# Interface mutations in a nanobody designed against a MoaD/ThiS family protein

The starting design is a 120-residue nanobody that sits against a short helix and the neighbouring surface of its target, a MoaD/ThiS family protein from Chloroflexota. All structures and binding effects here are model predictions, untested by experiment.

Target sequence: MQIMVRLSGSLAVLAGAPRVPVELPEPASVAAIVSELRRLHPQIADITAGAIAVIAGRHAGPDDVVNANQEIALLLPVAGGGLLSFRVP

Starting nanobody: QVKLQQSGGGLVQPGGSLRLSCAASESTYSTDAMGWYRQAPGNQRELVATILGESLPTYADSVKGRFTISRDNAKNTVYLQMNNLEPGDTAVYYCNLNRMYSEDEITTYWGQGTQVTVSS

This is the structural model for those sequences.
Amino acid sequence: MQIMVRLSGSLAVLAGAPRVPVELPEPASVAAIVSELRRLHPQIADITAGAIAVIAGRHAGPDDVVNANQEIALLLPVAGGGLLSFRVP
Amino acid sequence: QVKLQQSGGGLVQPGGSLRLSCAASESTYSTDAMGWYRQAPGNQRELVATILGESLPTYADSVKGRFTISRDNAKNTVYLQMNNLEPGDTAVYYCNLNRMYSEDEITTYWGQGTQVTVSS
């Protein structure tokens, strides 16, 4: 199963692409997707630890699965640059 | 179009040090990702280090503790300080810059490459 992972700004620029494919057997959990993503794109591996997964517009936990034809997005909760350099509590 | 000009490199004995530089022809942005990759003969190009802005570095496991990436946006330049060099570090080193032009458009620019040879 090919899963398209949409990357947020900083993740995308580090990876060199706004979306990246991941190949995994069904069912594909968020944890498995992130693990394979880190293997394929080691330049983002450290910062994906702080990422939030979103499936169908909702936050997803590591055990949630992505169905065929669903897209998963990875977002960084902390704004880079500007006035905010750390998460607001 | 951003052009990346590399300098540094050369021949060094094991345990030695080198510093690589890579200067961009245009201003670099804090939102650009810059990095260093290397390719030995017969191998795929592999990550060495990346840095986002001036303060968010990431390193390949094989170089952690020995190599340091730094970046000076005022000089539009990224550096790689390589310490305790080993024969396995022998490769052509390439710098790059990734720039987001829109949500769906990221362009990668590559430097020309510089040879690093670690030989006793």

Numbering is sequential along each chain and follows no antibody scheme. At the centre of the interface, binder Ala33 (CDR1), Leu52 (CDR2) and Asn98 (CDR3) surround the target helix bearing Ser10, Val13 and Leu14. To one side, binder Met100 meets target Gly9, and binder Ile106 covers target Ala12 and the Gly16–Pro18 loop. To the other, binder Leu47 (framework) and Thr58 reach a second helical patch at target Pro42 and Gln43.

Each candidate carries mutations in the binder and is compared with its parent, the best design so far.

## 1. Ala33Met, Thr58Gln, Met100Gln

In the parent, Ala33 rests on target Val13 and Leu14, Thr58 on target Gln43, and Met100 on target Gly9. Predicted affinity falls sharply. The candidate has no reliable bound structure, so its contacts are unknown. Methionine may be too long for the space alanine occupies, although either glutamine could also contribute.

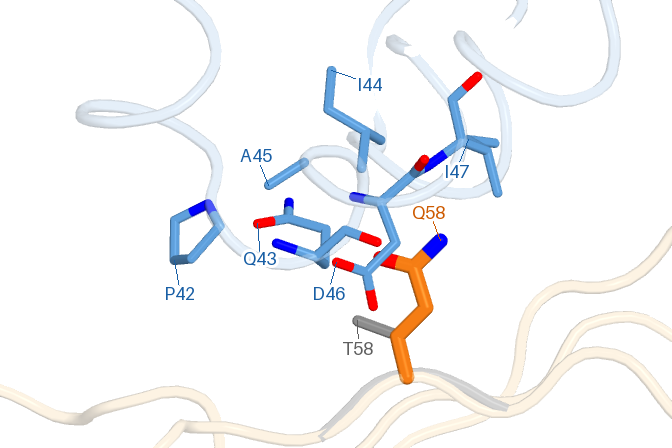
Thr58Gln overlaid on the parent's pose near target Pro42, Gln43 and Ile47, with the old side chain gray, the new one orange and target residues blue. Only one of the repeated predictions is pictured each time, with dashes for its possible hydrogen bonds; the discussion ignores those that don't recur across predictions.

## 2. Ala33Asp, Asn98Lys, Asp104Glu

Ala33 and Asn98 both contact target Val13, and Asn98 hydrogen-bonds to its backbone. Asp104, in CDR3, only grazes target Pro18. The candidate ranks far lower than the parent and cannot be placed with confidence. Two new charges beside the target's nonpolar Val13 and Leu14 would probably be costly to bury.

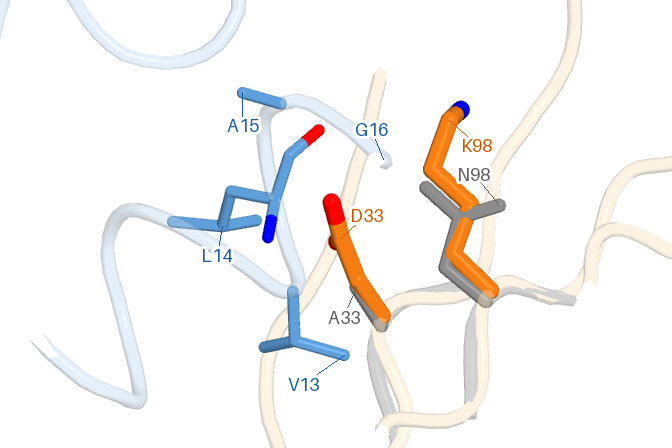
Asn98Lys and Ala33Asp on the parent's pose, beside target Val13 to Gly16.

## 3. Thr31Leu, Thr58Ile, Asp104Trp

Thr31 in CDR1 and Asp104 lie at the rim, brushing target Val13 and Pro18 respectively, while Thr58 leans on target Gln43. Together the mutations are predicted to weaken binding.

Leu31 stays peripheral, Trp104 lies against target Arg19, and Ile58 contacts target Leu14 in place of Gln43. Binder Met100 and Ile106 gain contact with target Val13, but binder Leu52 loses target Leu14 and binder Leu47 loses target Pro42. The added hydrophobic groups seem to rearrange the packing without improving it.

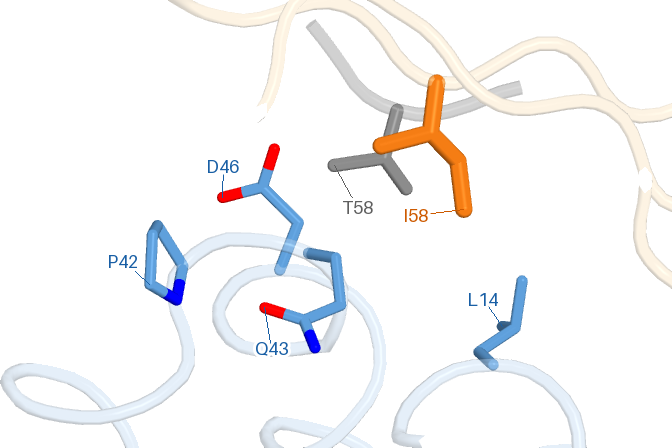
Thr58Ile with target Leu14, Pro42, Gln43 and Asp46.

## 4. Glu103Met, Ile106Tyr

Within CDR3, Glu103 lightly touches target Arg6 and Pro18, whereas Ile106 fits against target Ala12 and the Gly16–Pro18 loop. This candidate scores far below the parent, and no dependable pose emerges. The small residues of that target loop allow a close approach to its backbone, which may leave little room for a tyrosine ring.

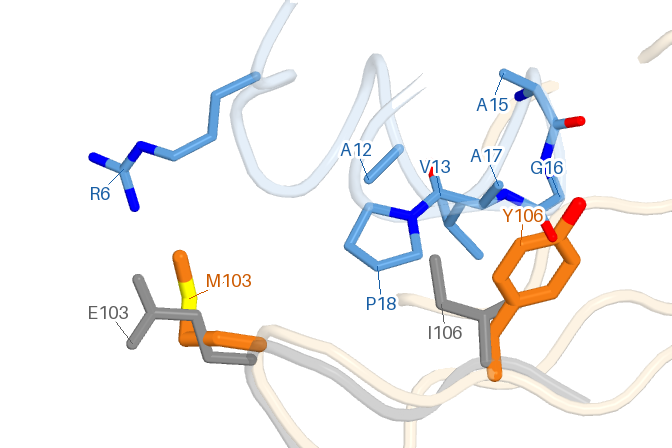
Ile106Tyr and Glu103Met on the parent's pose, near target Arg6, Ala12 and Gly16 to Pro18.

## 5. Ala33Ser, Ile106Asn

Polar groups replace Ala33, which faces target Val13 and Leu14, and Ile106, which covers the target loop. Predicted affinity is much lower, and the binding geometry is uncertain. Since neither mutation adds much bulk, a plausible cause is the loss of nonpolar contact at one or both sites.

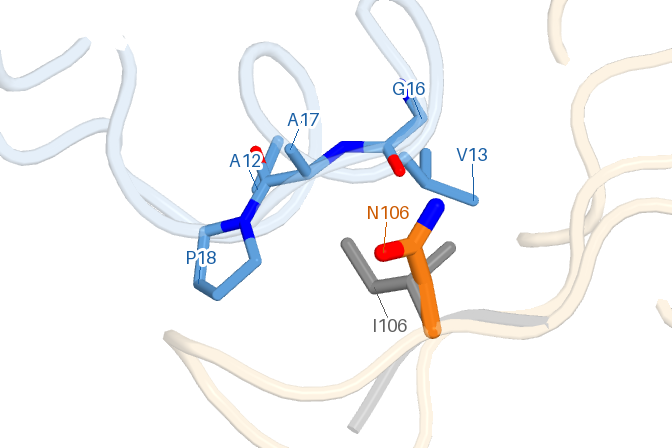
Ile106Asn superimposed on the parent's pose, with target Ala12, Val13 and Gly16 to Pro18.

## 6. Ala33Ile, Asn98Met, Met100Tyr

Ala33 and Asn98 sit against target Val13, with Met100 nearby on target Gly9. The three substitutions are predicted to weaken binding greatly, leaving no trustworthy pose. A nonpolar target patch does not necessarily welcome larger nonpolar partners: these may crowd the helix, and methionine cannot reproduce the hydrogen bonding of an asparagine side chain.

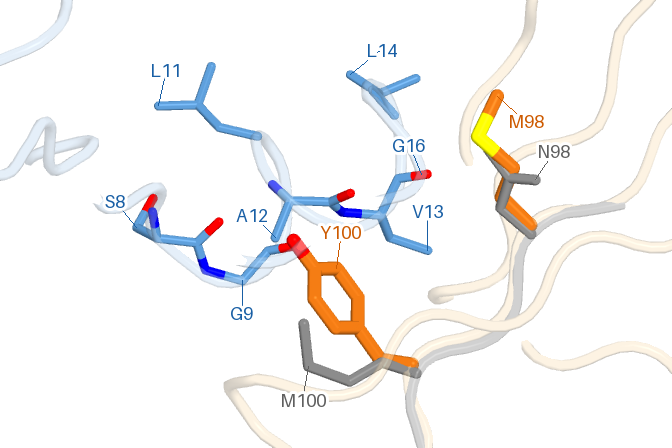
Met100Tyr and Asn98Met on the parent's pose, near target Gly9, Ala12, Val13 and Leu14.

## 7. Thr50Pro, Glu103Pro, Asp104Gly

Thr50 in CDR2 skims target Leu14 and Gln43. Glu103 and Asp104 make glancing contact with target Pro18, and Glu103 also with target Arg6. The candidate ranks much lower, with no settled placement. Such light contacts hardly explain the loss. Two prolines and a glycine may instead alter the backbone shape that presents the neighbouring binder residues.

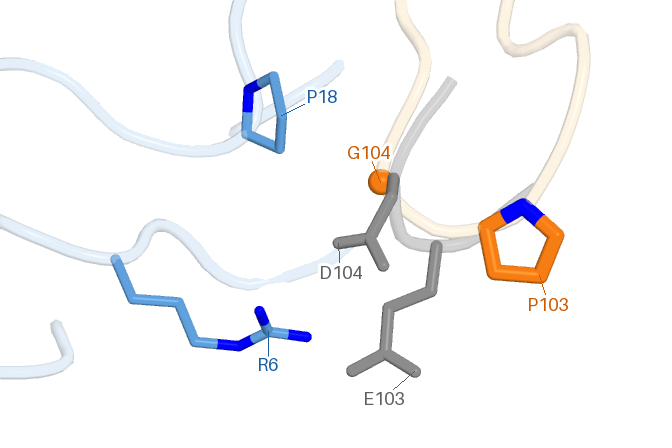
Glu103Pro and Asp104Gly beside target Arg6 and Pro18.

## 8. Thr31Ser, Met100Gln, Thr107Val

Thr31 brushes target Val13, Met100 rests on target Gly9, and Thr107 in CDR3 has no consistent partner. Predicted affinity is essentially unchanged, and the parent is retained. Ser31 keeps its light contact and Val107 makes no lasting one, while Gln100 only grazes target Gly9, Val13 and Phe86. Close packing at binder position 100 therefore appears dispensable.

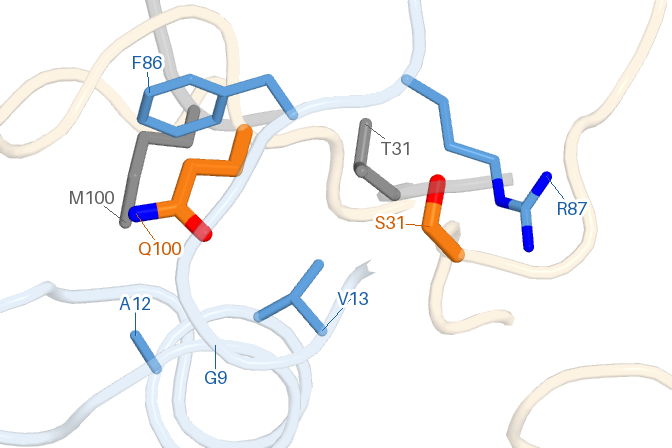
Met100Gln and Thr31Ser with target Gly9, Val13 and Phe86.

## 9. Ser30Arg, Asn98Thr, Met100Leu

Ser30 in CDR1 makes no steady contact, Asn98 bonds to the backbone of target Val13, and Met100 meets target Gly9. Predicted affinity falls, and the pose is unreliable. Threonine is polar but shorter than asparagine, so it may not reach the same backbone group. The other mutations cannot be excluded as causes.

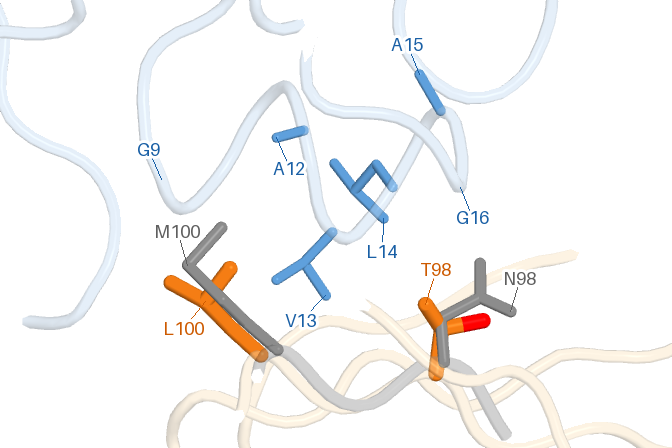
Asn98Thr and Met100Leu with target Gly9 and Ala12 to Gly16.

## 10. Thr58Asn, Asn98Val

Thr58 contacts target Gln43, while Asn98 supplies both packing and a hydrogen bond at target Val13. The pair scores well below the parent, a large loss that leaves no credible complex. Valine's side chain cannot form hydrogen bonds, which fits a need for the amide at position 98, though Thr58Asn may share responsibility.

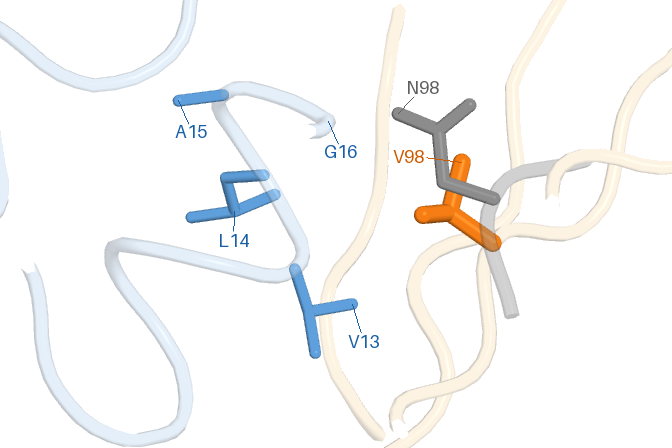
Asn98Val beside target Val13, Leu14, Ala15 and Gly16.

## 11. Ala33Lys, Thr58Ala, Ile106Pro

These mutations span the interface, from Thr58 on target Gln43, through Ala33 on target Val13 and Leu14, to Ile106 on the target loop. Predicted affinity falls steeply, and new contacts cannot be assigned. Lysine probably brings unwanted bulk and charge to the centre, while alanine and proline may reduce packing on either flank.

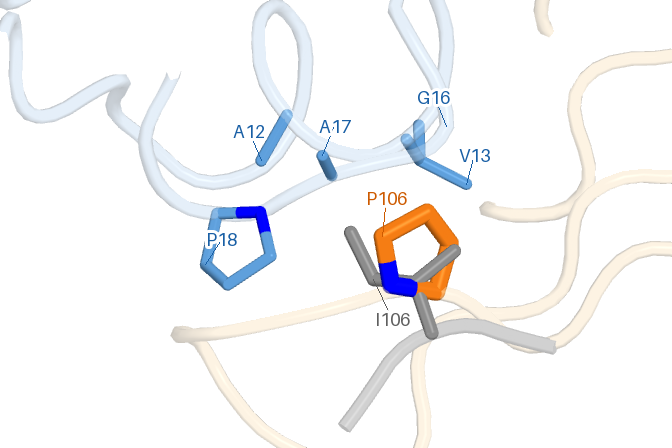
Ile106Pro on the parent's pose, with target Ala12, Val13 and Gly16 to Pro18.

## 12. Thr50Val, Asp104Glu, Ile106Arg

Thr50 lies just within reach of target Leu14 and Gln43, as Asp104 does of target Pro18. Ile106 sits snugly on target Ala12 and the adjoining loop. The candidate ranks far lower and lacks a well-defined pose. Ile106Arg is the most drastic change and the likeliest cause, because that patch offers no acidic partner for a long, positive side chain.

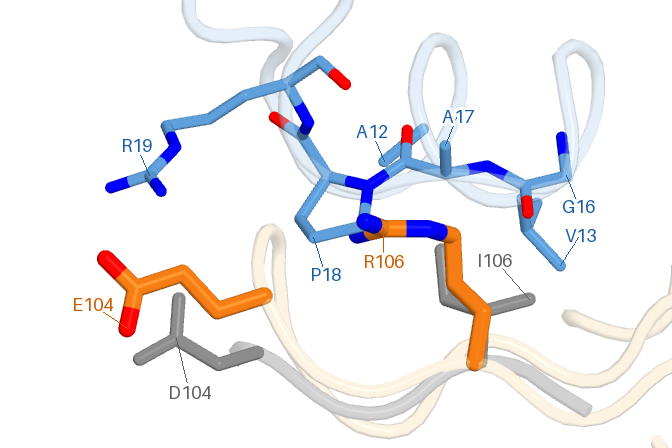
Ile106Arg and Asp104Glu on the parent's pose, near target Ala12 and Gly16 to Arg19.

## 13. Leu52Val, Asn98Asp, Ile106Asp

Leu52 lies across target Ser10 and Leu14, Asn98 holds target Val13, and Ile106 covers the target loop. Binding is predicted to weaken severely, with no convincing pose. Aspartate has asparagine's shape but lacks its side-chain hydrogen-bond donor, and both new carboxylates would face largely nonpolar surface. The shorter Val52 may also lose reach.

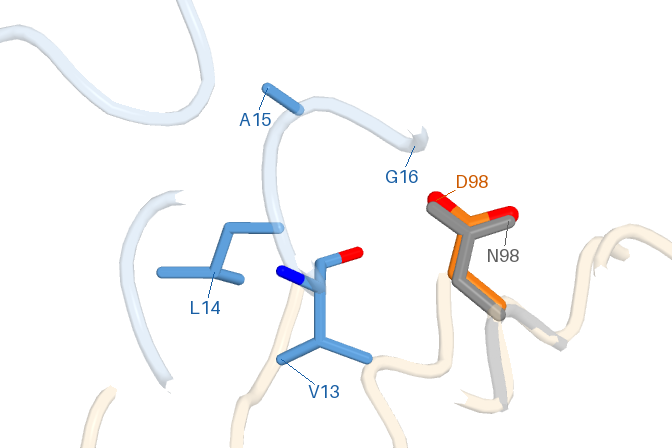
Asn98Asp overlaid on the parent's pose, beside target Val13 to Gly16.

## 14. Thr31Asn, Leu52Arg, Ile106Phe

Thr31 is at the edge of target Val13, Leu52 contacts target Ser10 and Leu14, and Ile106 contacts target Ala12 and Gly16 to Pro18. Predicted affinity is far lower, and the bound arrangement is unresolved. Phenylalanine is nonpolar but, like tyrosine, may be too large here. A charged arginine against target Leu14 is an equally plausible cause.

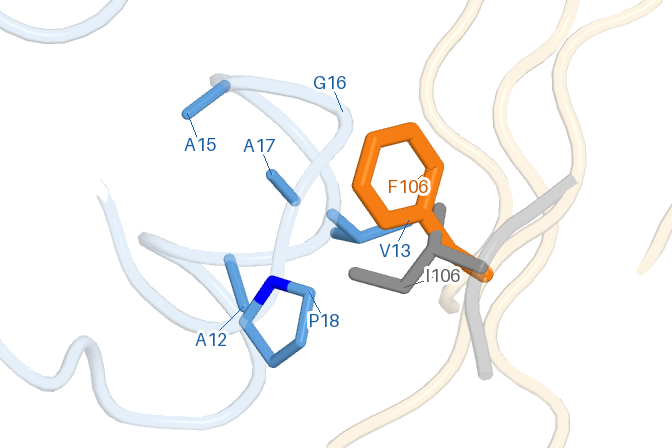
Ile106Phe on the parent's pose, with target Ala12, Val13 and Ala15 to Pro18.

## 15. Thr58Phe, Glu103Asp, Ile106Val

Thr58 rests on target Gln43, Glu103 grazes target Arg6 and Pro18, and Ile106 covers target Ala12 and the loop. The candidate scores above the parent and replaces it, carrying all three mutations forward.

Phe58 contacts both target Pro42 and Gln43, while binder Leu47 gives up Pro42. Val106 keeps isoleucine's partners with a smaller branched side chain, and Asp103 remains peripheral. Aromatic rings often stack well on proline, so Phe58 is a plausible source of the gain, but its effect is not isolated.

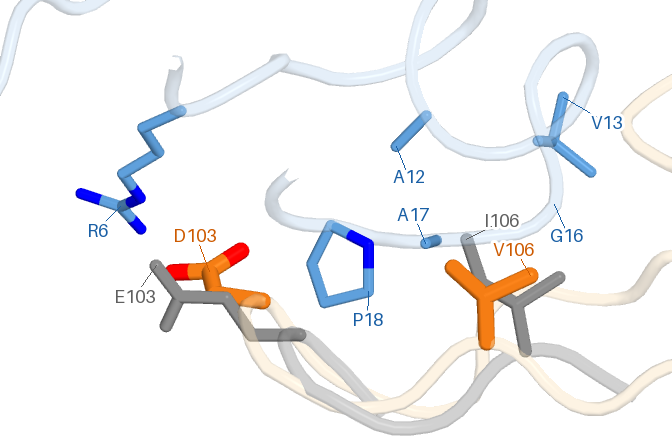
Ile106Val and Glu103Asp with target Arg6, Ala12 and Gly16 to Pro18.

## 16. Asn98Phe, Asp104Tyr

In the new parent, Asn98 still bonds to the backbone of target Val13, and Asp104 forms a salt bridge with target Arg19. With rings at both positions, predicted affinity falls sharply and no reliable pose remains. The likely cost is the loss of these polar interactions, perhaps with crowding at the target helix.

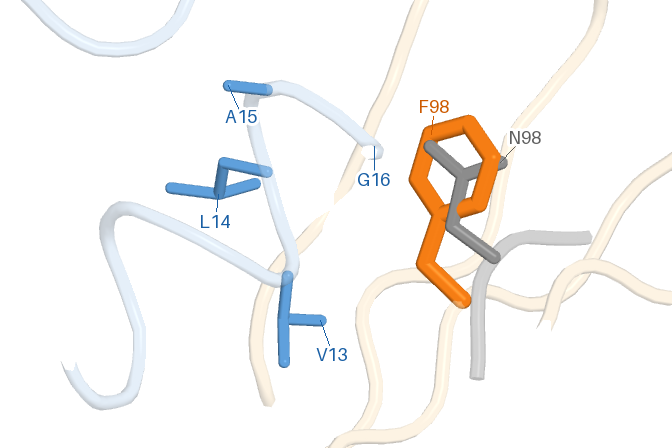
Asn98Phe beside target Val13 to Gly16.

## 17. Phe58Ile, Met100Leu

Phe58 lies against target Pro42 and Gln43, and Met100 against target Gly9. This candidate ranks lower, so the parent stays.

Ile58 keeps target Gln43 but trades Pro42 for Leu14, and binder Leu52 loses its own contact with target Leu14, as in candidate 3. Leu100 shifts to target Phe86, and binder Thr108 picks up target Gly16. The recurring pattern suggests that Ile58 competes with Leu52 while leaving the target proline uncovered, although Met100Leu may also matter.

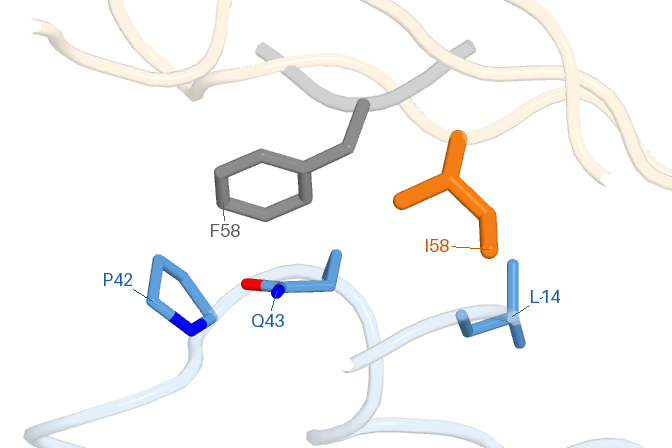
Phe58Ile with target Leu14, Pro42 and Gln43.

## 18. Asp32Ser, Ala33Trp

In CDR1, Asp32 makes marginal contact with target Val13, and Ala33 sits directly on target Val13 and Leu14. The candidate scores far below the parent and cannot be positioned reliably. Tryptophan probably overfills a site suited to a methyl group, in keeping with the losses that accompany the other replacements of Ala33.

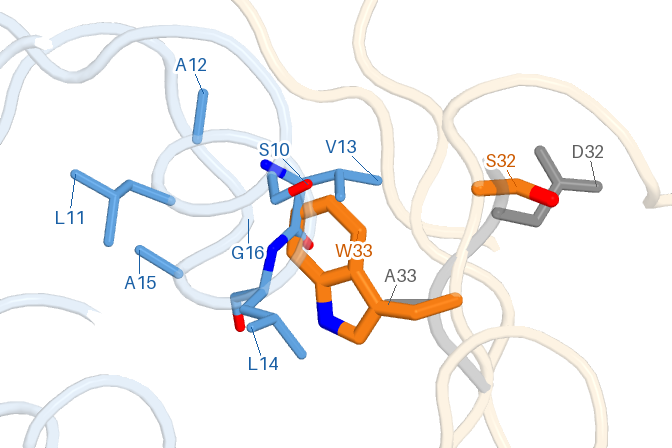
Ala33Trp and Asp32Ser on the parent's pose, along target Ser10 to Gly16.

## 19. Pro57Lys, Phe58Tyr

In CDR2, Pro57 has no stable target contact, while its neighbour Phe58 covers target Pro42 and Gln43. Predicted affinity rises, and both mutations are kept.

Tyr58 preserves the ring's contacts, and Lys57 finds no steady partner. Elsewhere, binder Leu52 gains packing with target Ser10, binder Leu56 reaches target Ile47, and binder Asp104 adds a salt bridge to target Arg6. Removing the proline may let CDR2 settle more closely, or the tyrosine hydroxyl may suit a partly exposed site. Contacts at the mutated positions do not explain the gain.

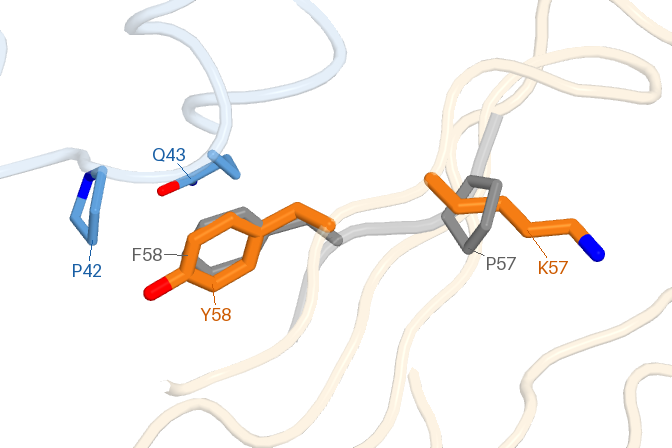
Phe58Tyr and Pro57Lys with target Pro42 and Gln43.

## The resulting design and what the target favors

Candidate 19 is the best design overall and ranks far higher than the start, from which it differs by Pro57Lys, Thr58Tyr, Glu103Asp and Ile106Val. Its interface is predicted with moderate confidence.

Final nanobody: QVKLQQSGGGLVQPGGSLRLSCAASESTYSTDAMGWYRQAPGNQRELVATILGESLKYYADSVKGRFTISRDNAKNTVYLQMNNLEPGDTAVYYCNLNRMYSDDEVTTYWGQGTQVTVSS

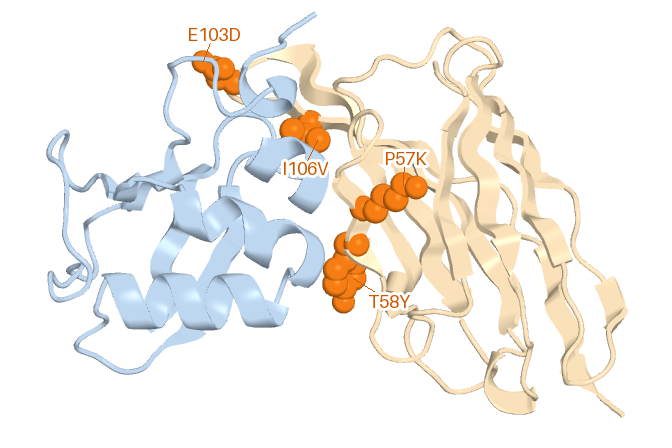
The whole final complex, with the target pale blue, the binder pale orange and side chains that differ from the start as orange spheres.

Because every candidate combines mutations, the preferences of individual positions are inferred. At the centre, the predictions favor a close fit around target Val13 and Leu14: a minimal nonpolar side chain at binder Ala33, an aliphatic one at Leu52, and an amide at Asn98 to bond with the target backbone. Every candidate that alters one of these ranks lower.

On the flanks, they favor a compact branched residue at binder position 106, valine or isoleucine, against target Ala12 and Gly16 to Pro18. They also favor phenylalanine or tyrosine at binder position 58 over target Pro42 and Gln43, supported by binder Leu47 and Leu56. An acidic side chain at binder position 104 complements target Arg6 and Arg19, while binder positions 31, 100 and 107 tolerate at least modest changes.

The predictions argue against added bulk or charge at binder positions 33 and 98, against aromatic, polar, charged or proline residues at 106, and against isoleucine at 58. They also counsel caution with new prolines and glycines in the binding loops, even where target contact is slight.